# A nanobody against a Dysgonomonas polysaccharide deetylase family protein

Target, a polysaccharide deacetylase family protein from unclassified Dysgonomonas: MFSADSVFEGAPSILKTLDKNKIKASFFLTGNCLRMKEHEPVIKEIIRKGHYVGGHSDKHLLYAPWGNRQQSLVSADSLINDLRQNMAELAKFGIDISKVHYYLPPYEWYNLSNVGLVEAQGQVVINFTSGLRTAADYTTPDMKNYMSSQQLIDQLFTFEKENGLNGGIILIHPGTHPTRTDKLYLRLDEIIKELKKKGYSFDRL

Starting nanobody, numbered sequentially along the chain: QVQLQESGGGLVQAGGSLRLSCAASGSISSPFIAGWYRQAPGKQREFVAISQRYSTDYAGSVKGRFTISRDNAKNTVYLQMNSLEPEDTAVYYCNVLYGGEEYWGQGTQVTVSA

Predicted starting complex, target first:
Amino acid sequence: MFSADSVFEGAPSILKTLDKNKIKASFFLTGNCLRMKEHEPVIKEIIRKGHYVGGHSDKHLLYAPWGNRQQSLVSADSLINDLRQNMAELAKFGIDISKVHYYLPPYEWYNLSNVGLVEAQGQVVINFTSGLRTAADYTTPDMKNYMSSQQLIDQLFTFEKENGLNGGIILIHPGTHPTRTDKLYLRLDEIIKELKKKGYSFDRL
Amino acid sequence: QVQLQESGGGLVQAGGSLRLSCAASGSISSPFIAGWYRQAPGKQREFVAISQRYSTDYAGSVKGRFTISRDNAKNTVYLQMNSLEPEDTAVYYCNVLYGGEEYWGQGTQVTVSA
């Protein structure tokens, strides 16, 4: 799966890699991502190619702080209005919102109250497989938790060796802050080829 | 690393106003989330306000009286507190969420007299 907010520079490269490997994937896009005019051609191409497109919040709202997951940072009304606006932005691209079933919470971080509000709006919360670290490809060198693309790839295959990846969901960001020059999405073909050698296939949601 | 310095606390009469500031320093190359929490004597720390890249939100007890804002050029977050009540008396803490980490200031005392 691929999740994006305002930065989306890697999406053309990802699409070329997916086409080359005959893979359909899943994209989770914020309203911020959907509203940017420079993203319109690649988003239309994602839809035309038959990839899944779902929501990732309208404004990429953090639902809970890292240190107290049970504390909500957004009101119920703010969360519900944000979900509705995200779906409205998807609909502007001609997406049949009645078929948009899966929702990826922003920052992949949430509590049971947040899940209840999302489910009350008719969507199912989805997340990447617990224990995978590829989502840390958002990190920049100045961050305490920075991980290089090679470190992320090594962790992915260590996890695969110990646990397997059958039915696994891998998250990669198709856009990252410019100060991260080490783009994990540029290594996507390498990852796909190695997983195919191990007997894995790929599917969308 | 991110370092936080709060200022603007003090003593004020009920109905008065204060503006808290939180200066963030250190290496910050990506957008960050900032907020305010408070802790009254003998109580747990509670959420007050959050400023995210494109949104703000508030605890119900302060909504309409408090306004969070920021100056990204100065890496500074503000809390404008109006119509202060004695129940608003607490130590106010700045909080920054960046790179999966939480950073906290040392706190600034706000005292609202009847």
């Amino acid at each position: 799966m691929f999740s994006a907010d305002s930065v989306f520079e890697g999406a053309p490269s990802i699409l070329k890699t997916l086409d080359k490997n005959k893979i359909k994937a899943s994209f989770f896009l914020t309203g911020n991502c959907l509203r940017m005019k420079e993203h319109e051609p690649v988003i239309k191409e994602i839809i035309r190619k038959g990839h899944y497109v779902g929501g990732h919040s309208d404004k990429h709202l953090l639902y809970a702080p890292w240190g107290n997951r049970q504390q909500s940072l957004v009101s119920a009304d703010s969360l519900i209005n944000d979900l509705r606006q995200n779906m409205a932005e998807l609909a502007k691209f001609g997406i049949d919102i009645s078929k948009v079933h899966y929702y990826l919470p922003p920052y992949e971080w949430y509590n049971l109250s947040n899940v209840g509000l999302v489910e009350a709006q008719g969507q199912v919360v989805i997340n990447f497989t617990s224990g995978l670290r590829t989502a840390a490809d958002y990190t920049t060198p100045d961050m305490k938790n920075y991980m290089s693309s090679q470190q992320l790839i090594d962790q992915l295959f260590t996890f695969e060796k110990e646990n397997g990846l059958n039915g696994g969901i891998i998250l990669i960001h198709p856009g990252t802050h410019p100060t991260r020059t080490d783009k994990l999405y540029l290594r996507l073909d390498e990852i796909i080829k190695e997983l195919k050698k191990k007997g894995y296939s790929f599917d969308r949601l | 690393q991110v370092q936080l310095q709060e200022s603007g606390g003090g003593l004020v009469q009920a109905g008065g106003s204060l503006r808290l500031s939180c200066a963030a320093s250190g290496s910050i190359s990506s957008p960050f989330i900032a907020g305010w929490y408070r802790q009254a004597p003998g109580k747990q720390r509670e959420f007050v306000a959050i400023s995210q890249r494109y949104s703000t939100d508030y605890a119900g007890s302060v909504k309409g009286r408090f306004t969070i804002s920021r100056d990204n050029a100065k890496n500074t977050v503000y809390l404008q507190m109006n119509s202060l009540e004695p129940e608003d008396t607490a130590v106010y803490y700045c909080n920054v969420l960046y790179g999966g980490e939480e950073y906290w200031g040392q706190g600034t005392q706000v005292t609202v007299s009847a």

All structures and binding effects described here were predicted by computation, not measured.

## CDR1 and the base of CDR3

The first round changed the nanobody's serine 29 to glutamine, isoleucine 33 to leucine and glycine 99 to lysine. Ser29 had hydrogen-bonded to the target's Asp142, His177 and Thr179, Ile33 had packed against Leu62 and Tyr107, and the Gly99 backbone had bonded to Asn145. The modelled interaction got far weaker. No reliable pose emerged to show which swap was responsible, and the starting design remained the template for further changes.

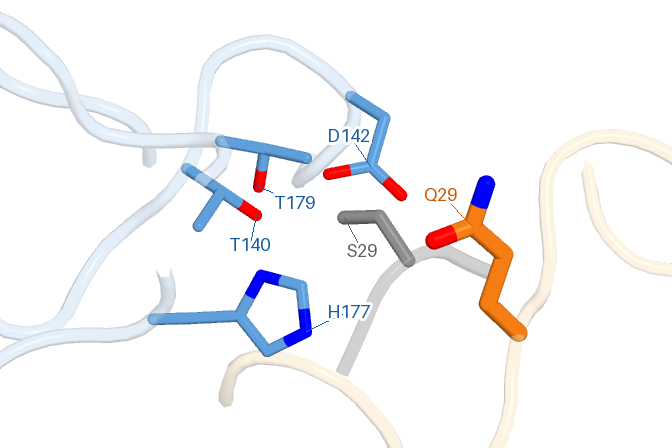
Serine 29 to glutamine, overlaid on the template's pose near Asp142, His177 and Thr179, with the old side chain gray, the new one orange and target residues blue. These views use one predicted model apiece and draw its polar contacts as dashes; some don't hold up in repeat predictions, and the text doesn't count them.

Round 2 changed leucine 97 to isoleucine, where leucine had rested on the target's Pro65 and Trp66. This was computed to be favorable and became the template. Isoleucine kept those contacts and reached Leu62, so its branching closer to the backbone may have suited this nonpolar patch. Elsewhere, the nanobody's Asp57 added contact with the target's Ser75, while Ser29 lost its bonds to Asp142 and His177.

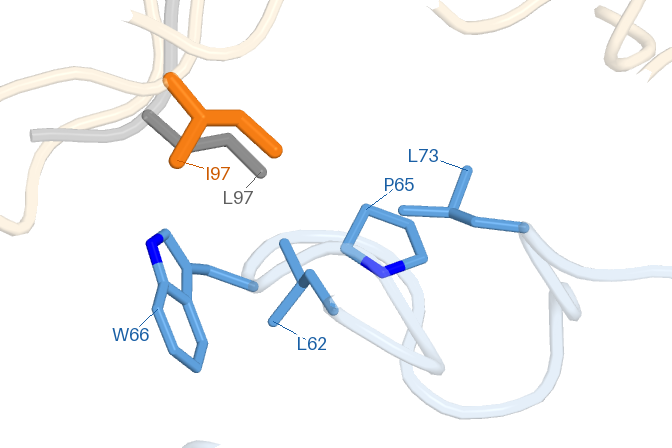
Leucine 97 to isoleucine beside the target's Leu62, Pro65 and Trp66.

## CDR2 and the tip of CDR3

Round 3 combined isoleucine 50 to phenylalanine, tyrosine 54 to phenylalanine, serine 55 to asparagine and glycine 100 to proline. On the target, Ile50 had packed against Leu73 and Tyr54 against Asn32 and Lys59; Ser55 had grazed Leu61, and Gly100 had grazed Trp66 and Tyr138. The modelled interaction weakened, and the set was dropped. Asn55 gained a bond to the target's Ser78, but Phe54 had no steady partner. Phe50 still met Leu73, perhaps crowding out the nanobody's Phe47, which lost that contact.

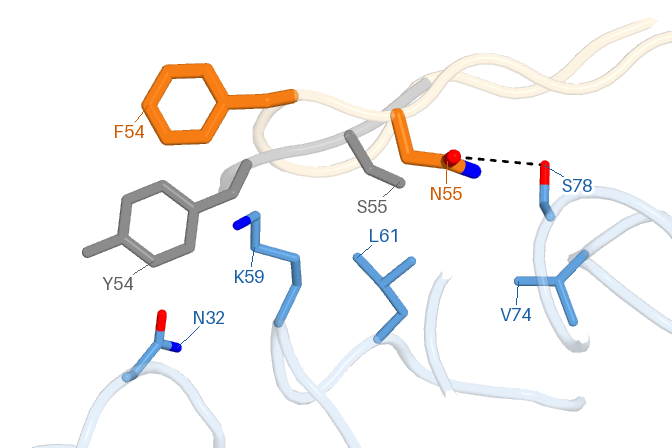
Serine 55 to asparagine and tyrosine 54 to phenylalanine near the target's Asn32, Lys59, Leu61 and Ser78.

Round 4 tried isoleucine 33 to leucine, tyrosine 54 to tryptophan, serine 55 to lysine and glutamate 101 to valine. Ile33 had lain against the target's Leu62, Tyr54 against Asn32 and Lys59, and Ser55 lightly against Leu61, while Glu101 had brushed Trp66 and Lys144. The combination was computed to be highly unfavorable and was discarded without a dependable pose. Leu33 had also appeared in round 1, making it suspect, though it was never tested alone.

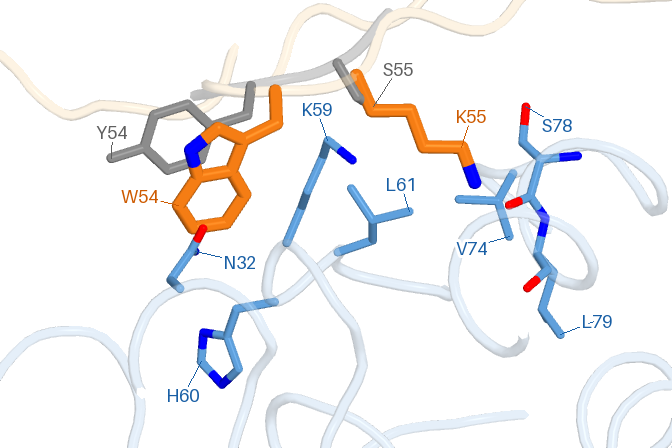
Tyrosine 54 to tryptophan and serine 55 to lysine, overlaid on the template's pose near the target's Asn32, Lys59 and Leu61.

In round 5 came aspartate 57 to asparagine, glycine 99 to arginine and glycine 100 to arginine. Asp57 had packed on the target's Val74 and bonded to Ser75 and Ser78; the glycines had only skimmed Asn145, Trp66 and Tyr138. The modelled interaction was essentially unchanged, so the template stayed. Arg99 formed a salt bridge with the target's Asp142 and Arg100 with Glu108, while Asn57 shifted to Leu73. These gains may have been offset as Ile97 left the target's Leu62 and Pro65, and Tyr54 left Asn32.

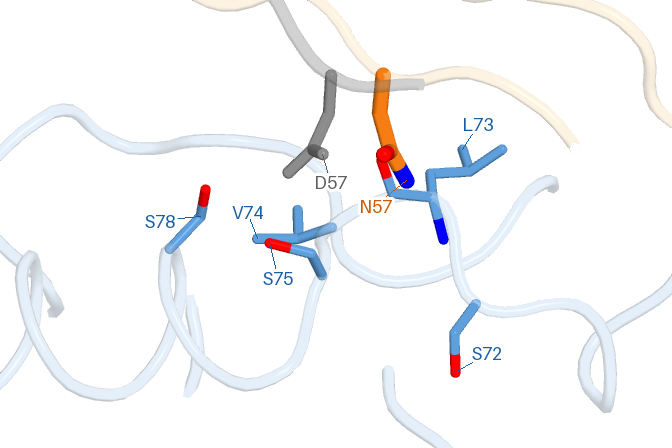
Aspartate 57 to asparagine beside the target's Leu73, Val74, Ser75 and Ser78.

Round 6 joined isoleucine 50 to leucine, aspartate 57 to asparagine, glycine 100 to isoleucine and glutamate 102 to proline. Ile50 had touched the target's Leu73, Asp57 had held Val74, Ser75 and Ser78, Gly100 had skimmed Trp66 and Tyr138, and Glu102 had bonded to the backbone of Trp66 and Gly67. A much weaker modelled interaction left the template in place. The pose was uncertain, but proline cannot replace glutamate's hydrogen bonds and might have distorted the loop.

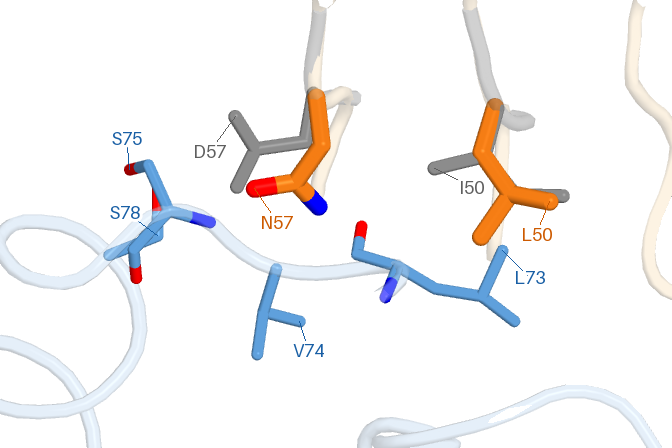
Aspartate 57 to asparagine and isoleucine 50 to leucine, overlaid on the template's pose near the target's Leu73, Ser75 and Ser78.

Round 7 brought serine 55 to valine, glycine 99 to arginine and glycine 100 to arginine. The old residues had made only glancing contact with the target's Leu61, Asn145, Trp66 and Tyr138. The modelled interaction got stronger, and all three swaps entered the template. Val55 packed on the target's Leu61. Arg99 paired with Asp142, bonded to Thr140 and lay against Met143 and His177, while Arg100 paired with Glu108, bonded through its backbone to Trp66 and packed on Tyr107 and Tyr138. Arginine plausibly suited this mixture of acidic and aromatic groups. However, the same pair had brought no net gain in round 5, so the accompanying CDR2 swap evidently mattered.

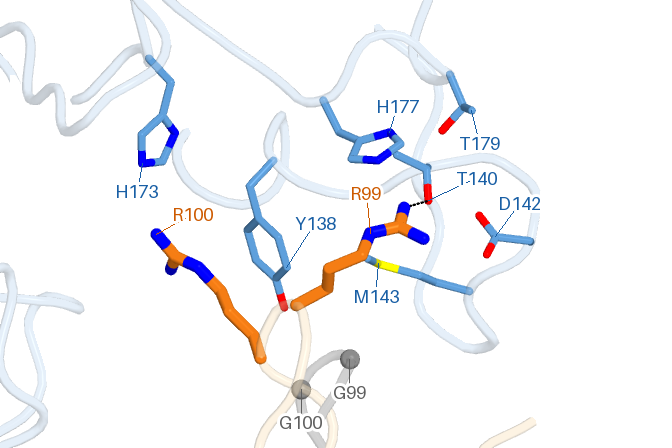
Glycine 99 to arginine and glycine 100 to arginine near the target's Tyr138, Thr140, Asp142, Met143 and His177.

## Along CDR3

Round 8 changed glutamate 101 to tyrosine, at a position that had brushed the target's Met143 and Lys144. The swap was computed to be unfavorable and was not kept. Tyrosine packed on Met143 and hydrogen-bonded to Lys144 and Asn145, so the contacts did not explain the loss.

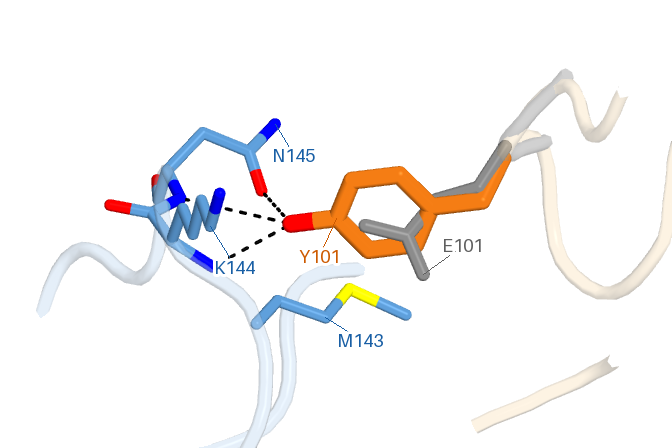
Glutamate 101 to tyrosine beside the target's Met143, Lys144 and Asn145.

Round 9 made glutamine 52 to methionine, isoleucine 97 to arginine and arginine 100 to phenylalanine. Gln52 had packed on the target's Leu61 and Leu62 and bonded to the Leu62 backbone. Ile97 had grazed Leu62 and Trp66, and Arg100 had engaged Trp66, Tyr107, Glu108 and Tyr138. The modelled interaction weakened sharply, and the template stood. With no trustworthy pose, possible causes included the removal of polar partners at 52 and 100 and a new charge beside a nonpolar patch.

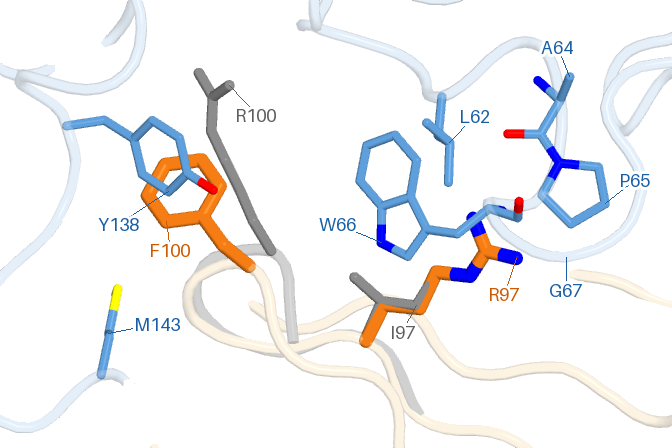
Arginine 100 to phenylalanine and isoleucine 97 to arginine, overlaid on the template's pose near the target's Leu62, Trp66 and Tyr138.

Round 10 tested threonine 56 to serine, arginine 99 to tyrosine and arginine 100 to proline. Thr56 had just reached the target's Ser78, and the arginines had paired with Asp142 and Glu108. This set was computed to be strongly unfavorable and was rejected. Ser56 made no steady contact, Tyr99 packed on the target's Trp66, Tyr107 and Tyr138, and Pro100 on Tyr138 and Met143. Packing apparently could not make up for the lost salt bridges and hydrogen bonds.

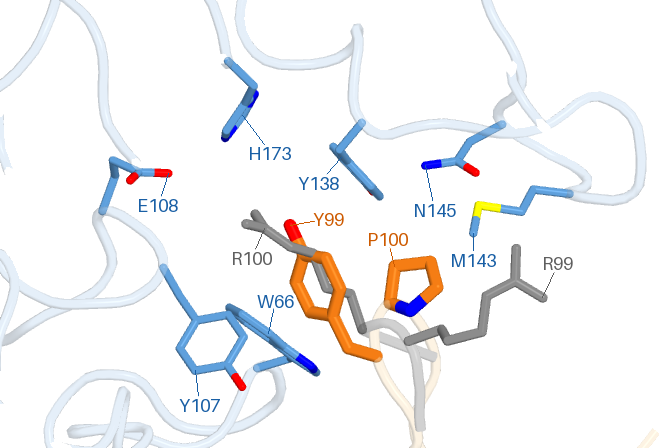
Arginine 99 to tyrosine and arginine 100 to proline among the target's Trp66, Tyr107, Glu108, Tyr138 and Met143.

## CDR2 and its partners across the interface

Round 11 combined alanine 34 to glycine, tyrosine 54 to glycine, aspartate 57 to asparagine and glutamate 101 to glutamine. Ala34 and, by now, Tyr54 had no steady partners. Asp57 had held the target's Val74, Ser75 and Ser78, and Glu101 had brushed Met143 and Lys144. The modelled interaction grew stronger, making this the template. Asn57 packed on the target's Leu73 and bonded to its backbone, as an amide can and a charged carboxylate often cannot. Gln101 packed on Met143 and bonded to Asn145. Arg99 gained a bond to His177, though its Asp142 salt bridge did not persist. Neither glycine made steady contact, and no single swap could be credited.

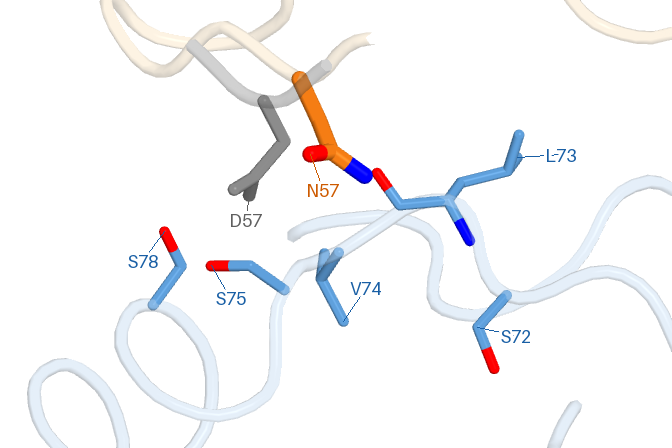
Aspartate 57 to asparagine near the target's Leu73, Ser75 and Ser78.

Round 12 tried asparagine 57 to aspartate, isoleucine 97 to leucine and arginine 99 to leucine. Asn57 had engaged the target's Leu73, Ile97 had rested on Trp66, and Arg99 had contacted Thr140, Met143 and His177. The result was computed to be unfavorable, and the template was retained. Asp57 returned to the target's Val74, Ser75 and Ser78, and Leu97 kept Trp66. Leu99 merely packed on His177, and Gln101 lost its bond to Asn145, so reduced hydrogen bonding from CDR3 may have contributed.

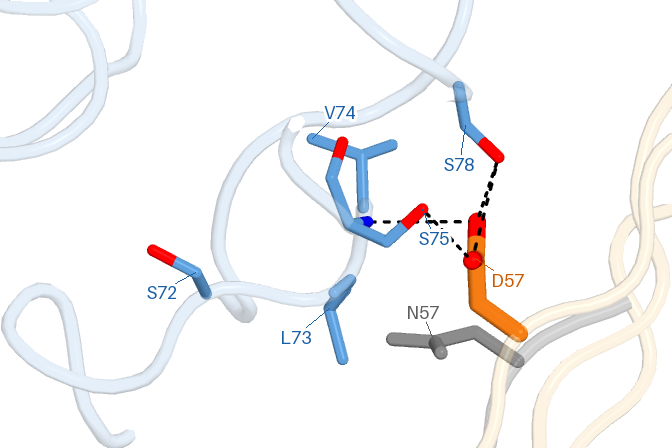
Asparagine 57 to aspartate beside the target's Leu73, Val74, Ser75 and Ser78.

Round 13 grouped glutamine 52 to valine, arginine 53 to glutamine, valine 55 to methionine and isoleucine 97 to lysine. Gln52 had held the target's Leu61 and Leu62, while Arg53 had paired with Asp5 and packed on Lys59 and Leu61. Val55 had touched Leu61, and Ile97 had touched Trp66. The modelled interaction became far weaker, and nothing was kept. No pose was convincing. As in round 9, the loss of Gln52 and a charge at 97 were inseparable suspects.

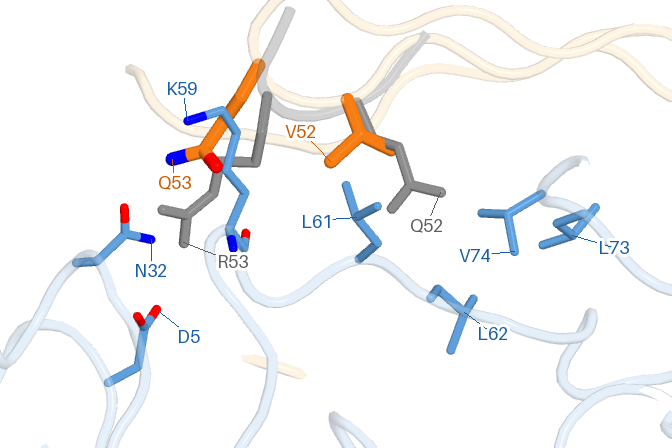
Arginine 53 to glutamine and glutamine 52 to valine, overlaid on the template's pose near the target's Asp5, Lys59, Leu61 and Leu62.

Round 14 changed arginine 53 to tyrosine, where arginine had engaged the target's Asp5, Lys59 and Leu61. The swap was computed to be about neutral, and arginine stayed. Tyrosine packed on the target's Lys59 and His60 and bonded to Tyr107, which seemingly compensated for the salt bridge.

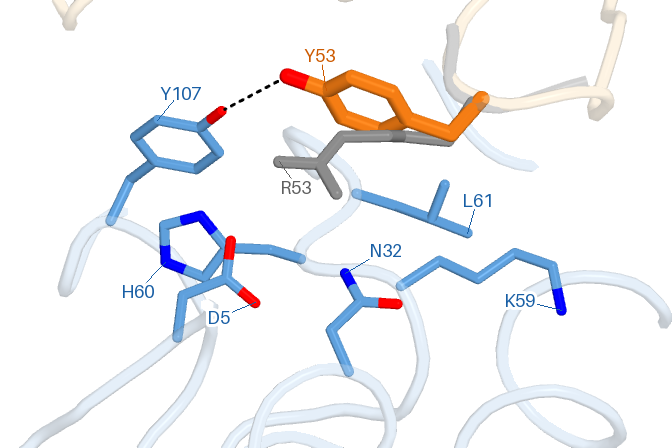
Arginine 53 to tyrosine among the target's Asp5, Lys59, His60 and Tyr107.

Round 15 introduced isoleucine 50 to arginine, valine 55 to serine, asparagine 57 to aspartate and arginine 100 to lysine. Ile50 and Asn57 had met the target's Leu73, Val55 had met Leu61, and Arg100 had engaged Tyr107, Glu108 and Tyr138. Computed to be very unfavorable, the set was abandoned. No credible pose remained, but charges beside Leu73 may have been costly, and lysine lacks arginine's flat group for lying against aromatic rings.

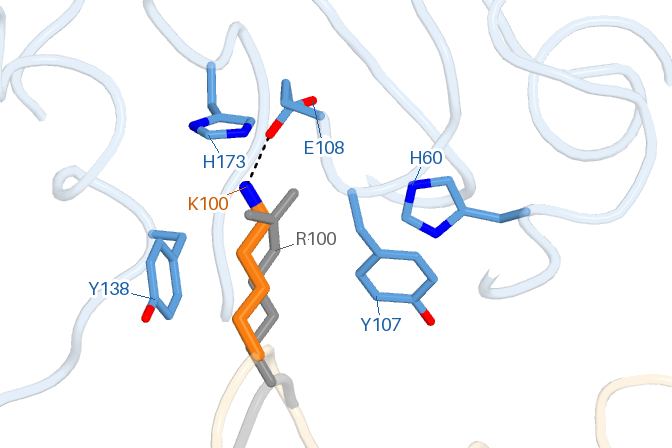
Arginine 100 to lysine, overlaid on the template's pose near the target's Tyr107, Glu108 and Tyr138.

## What the target wants from a binder

The round 11 design was the best overall, with a confidently modelled interface and far stronger predicted binding than the starting nanobody.

Its sequence: QVQLQESGGGLVQAGGSLRLSCAASGSISSPFIGGWYRQAPGKQREFVAISQRGVTNYAGSVKGRFTISRDNAKNTVYLQMNSLEPEDTAVYYCNVIYRRQEYWGQGTQVTVSA

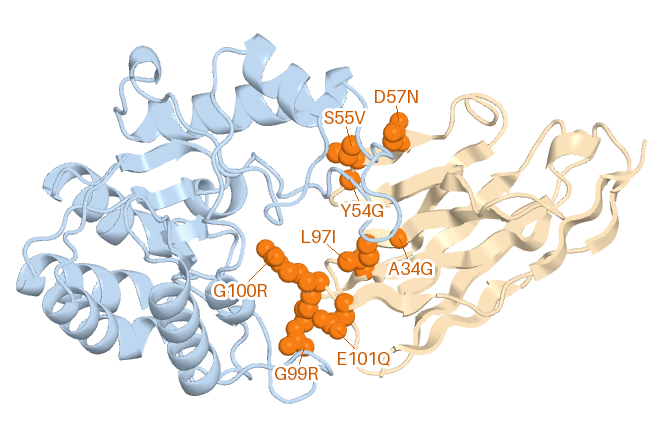
The final complex, with the target pale blue, the nanobody pale orange and side chains differing from the start as orange spheres.

The predictions favored nonpolar nanobody residues over the target's leucines and tryptophan: Ile33 on Leu62, Phe47 and Ile50 on Leu73, Val55 on Leu61 and Ile97 on Trp66. Of the favorable swaps, only isoleucine at 97 was tested alone. The best design also placed the amides Gln52, Asn57 and Gln101 against the target's Leu62, Leu73 and Asn145, respectively. Long, hydrogen-bonding arginines suited CDR3, with Arg99 reaching the target's Thr140 and His177, and Arg100 reaching Glu108 and the nearby tyrosines. Position 53 accepted arginine or tyrosine, and 54 needed no side chain.

The predictions argued against tyrosine at 101. Less certainly, because the swaps came in groups, they discouraged charges at 50 or 97, leucine at 33, proline in CDR3, and replacing Gln52 or either CDR3 arginine.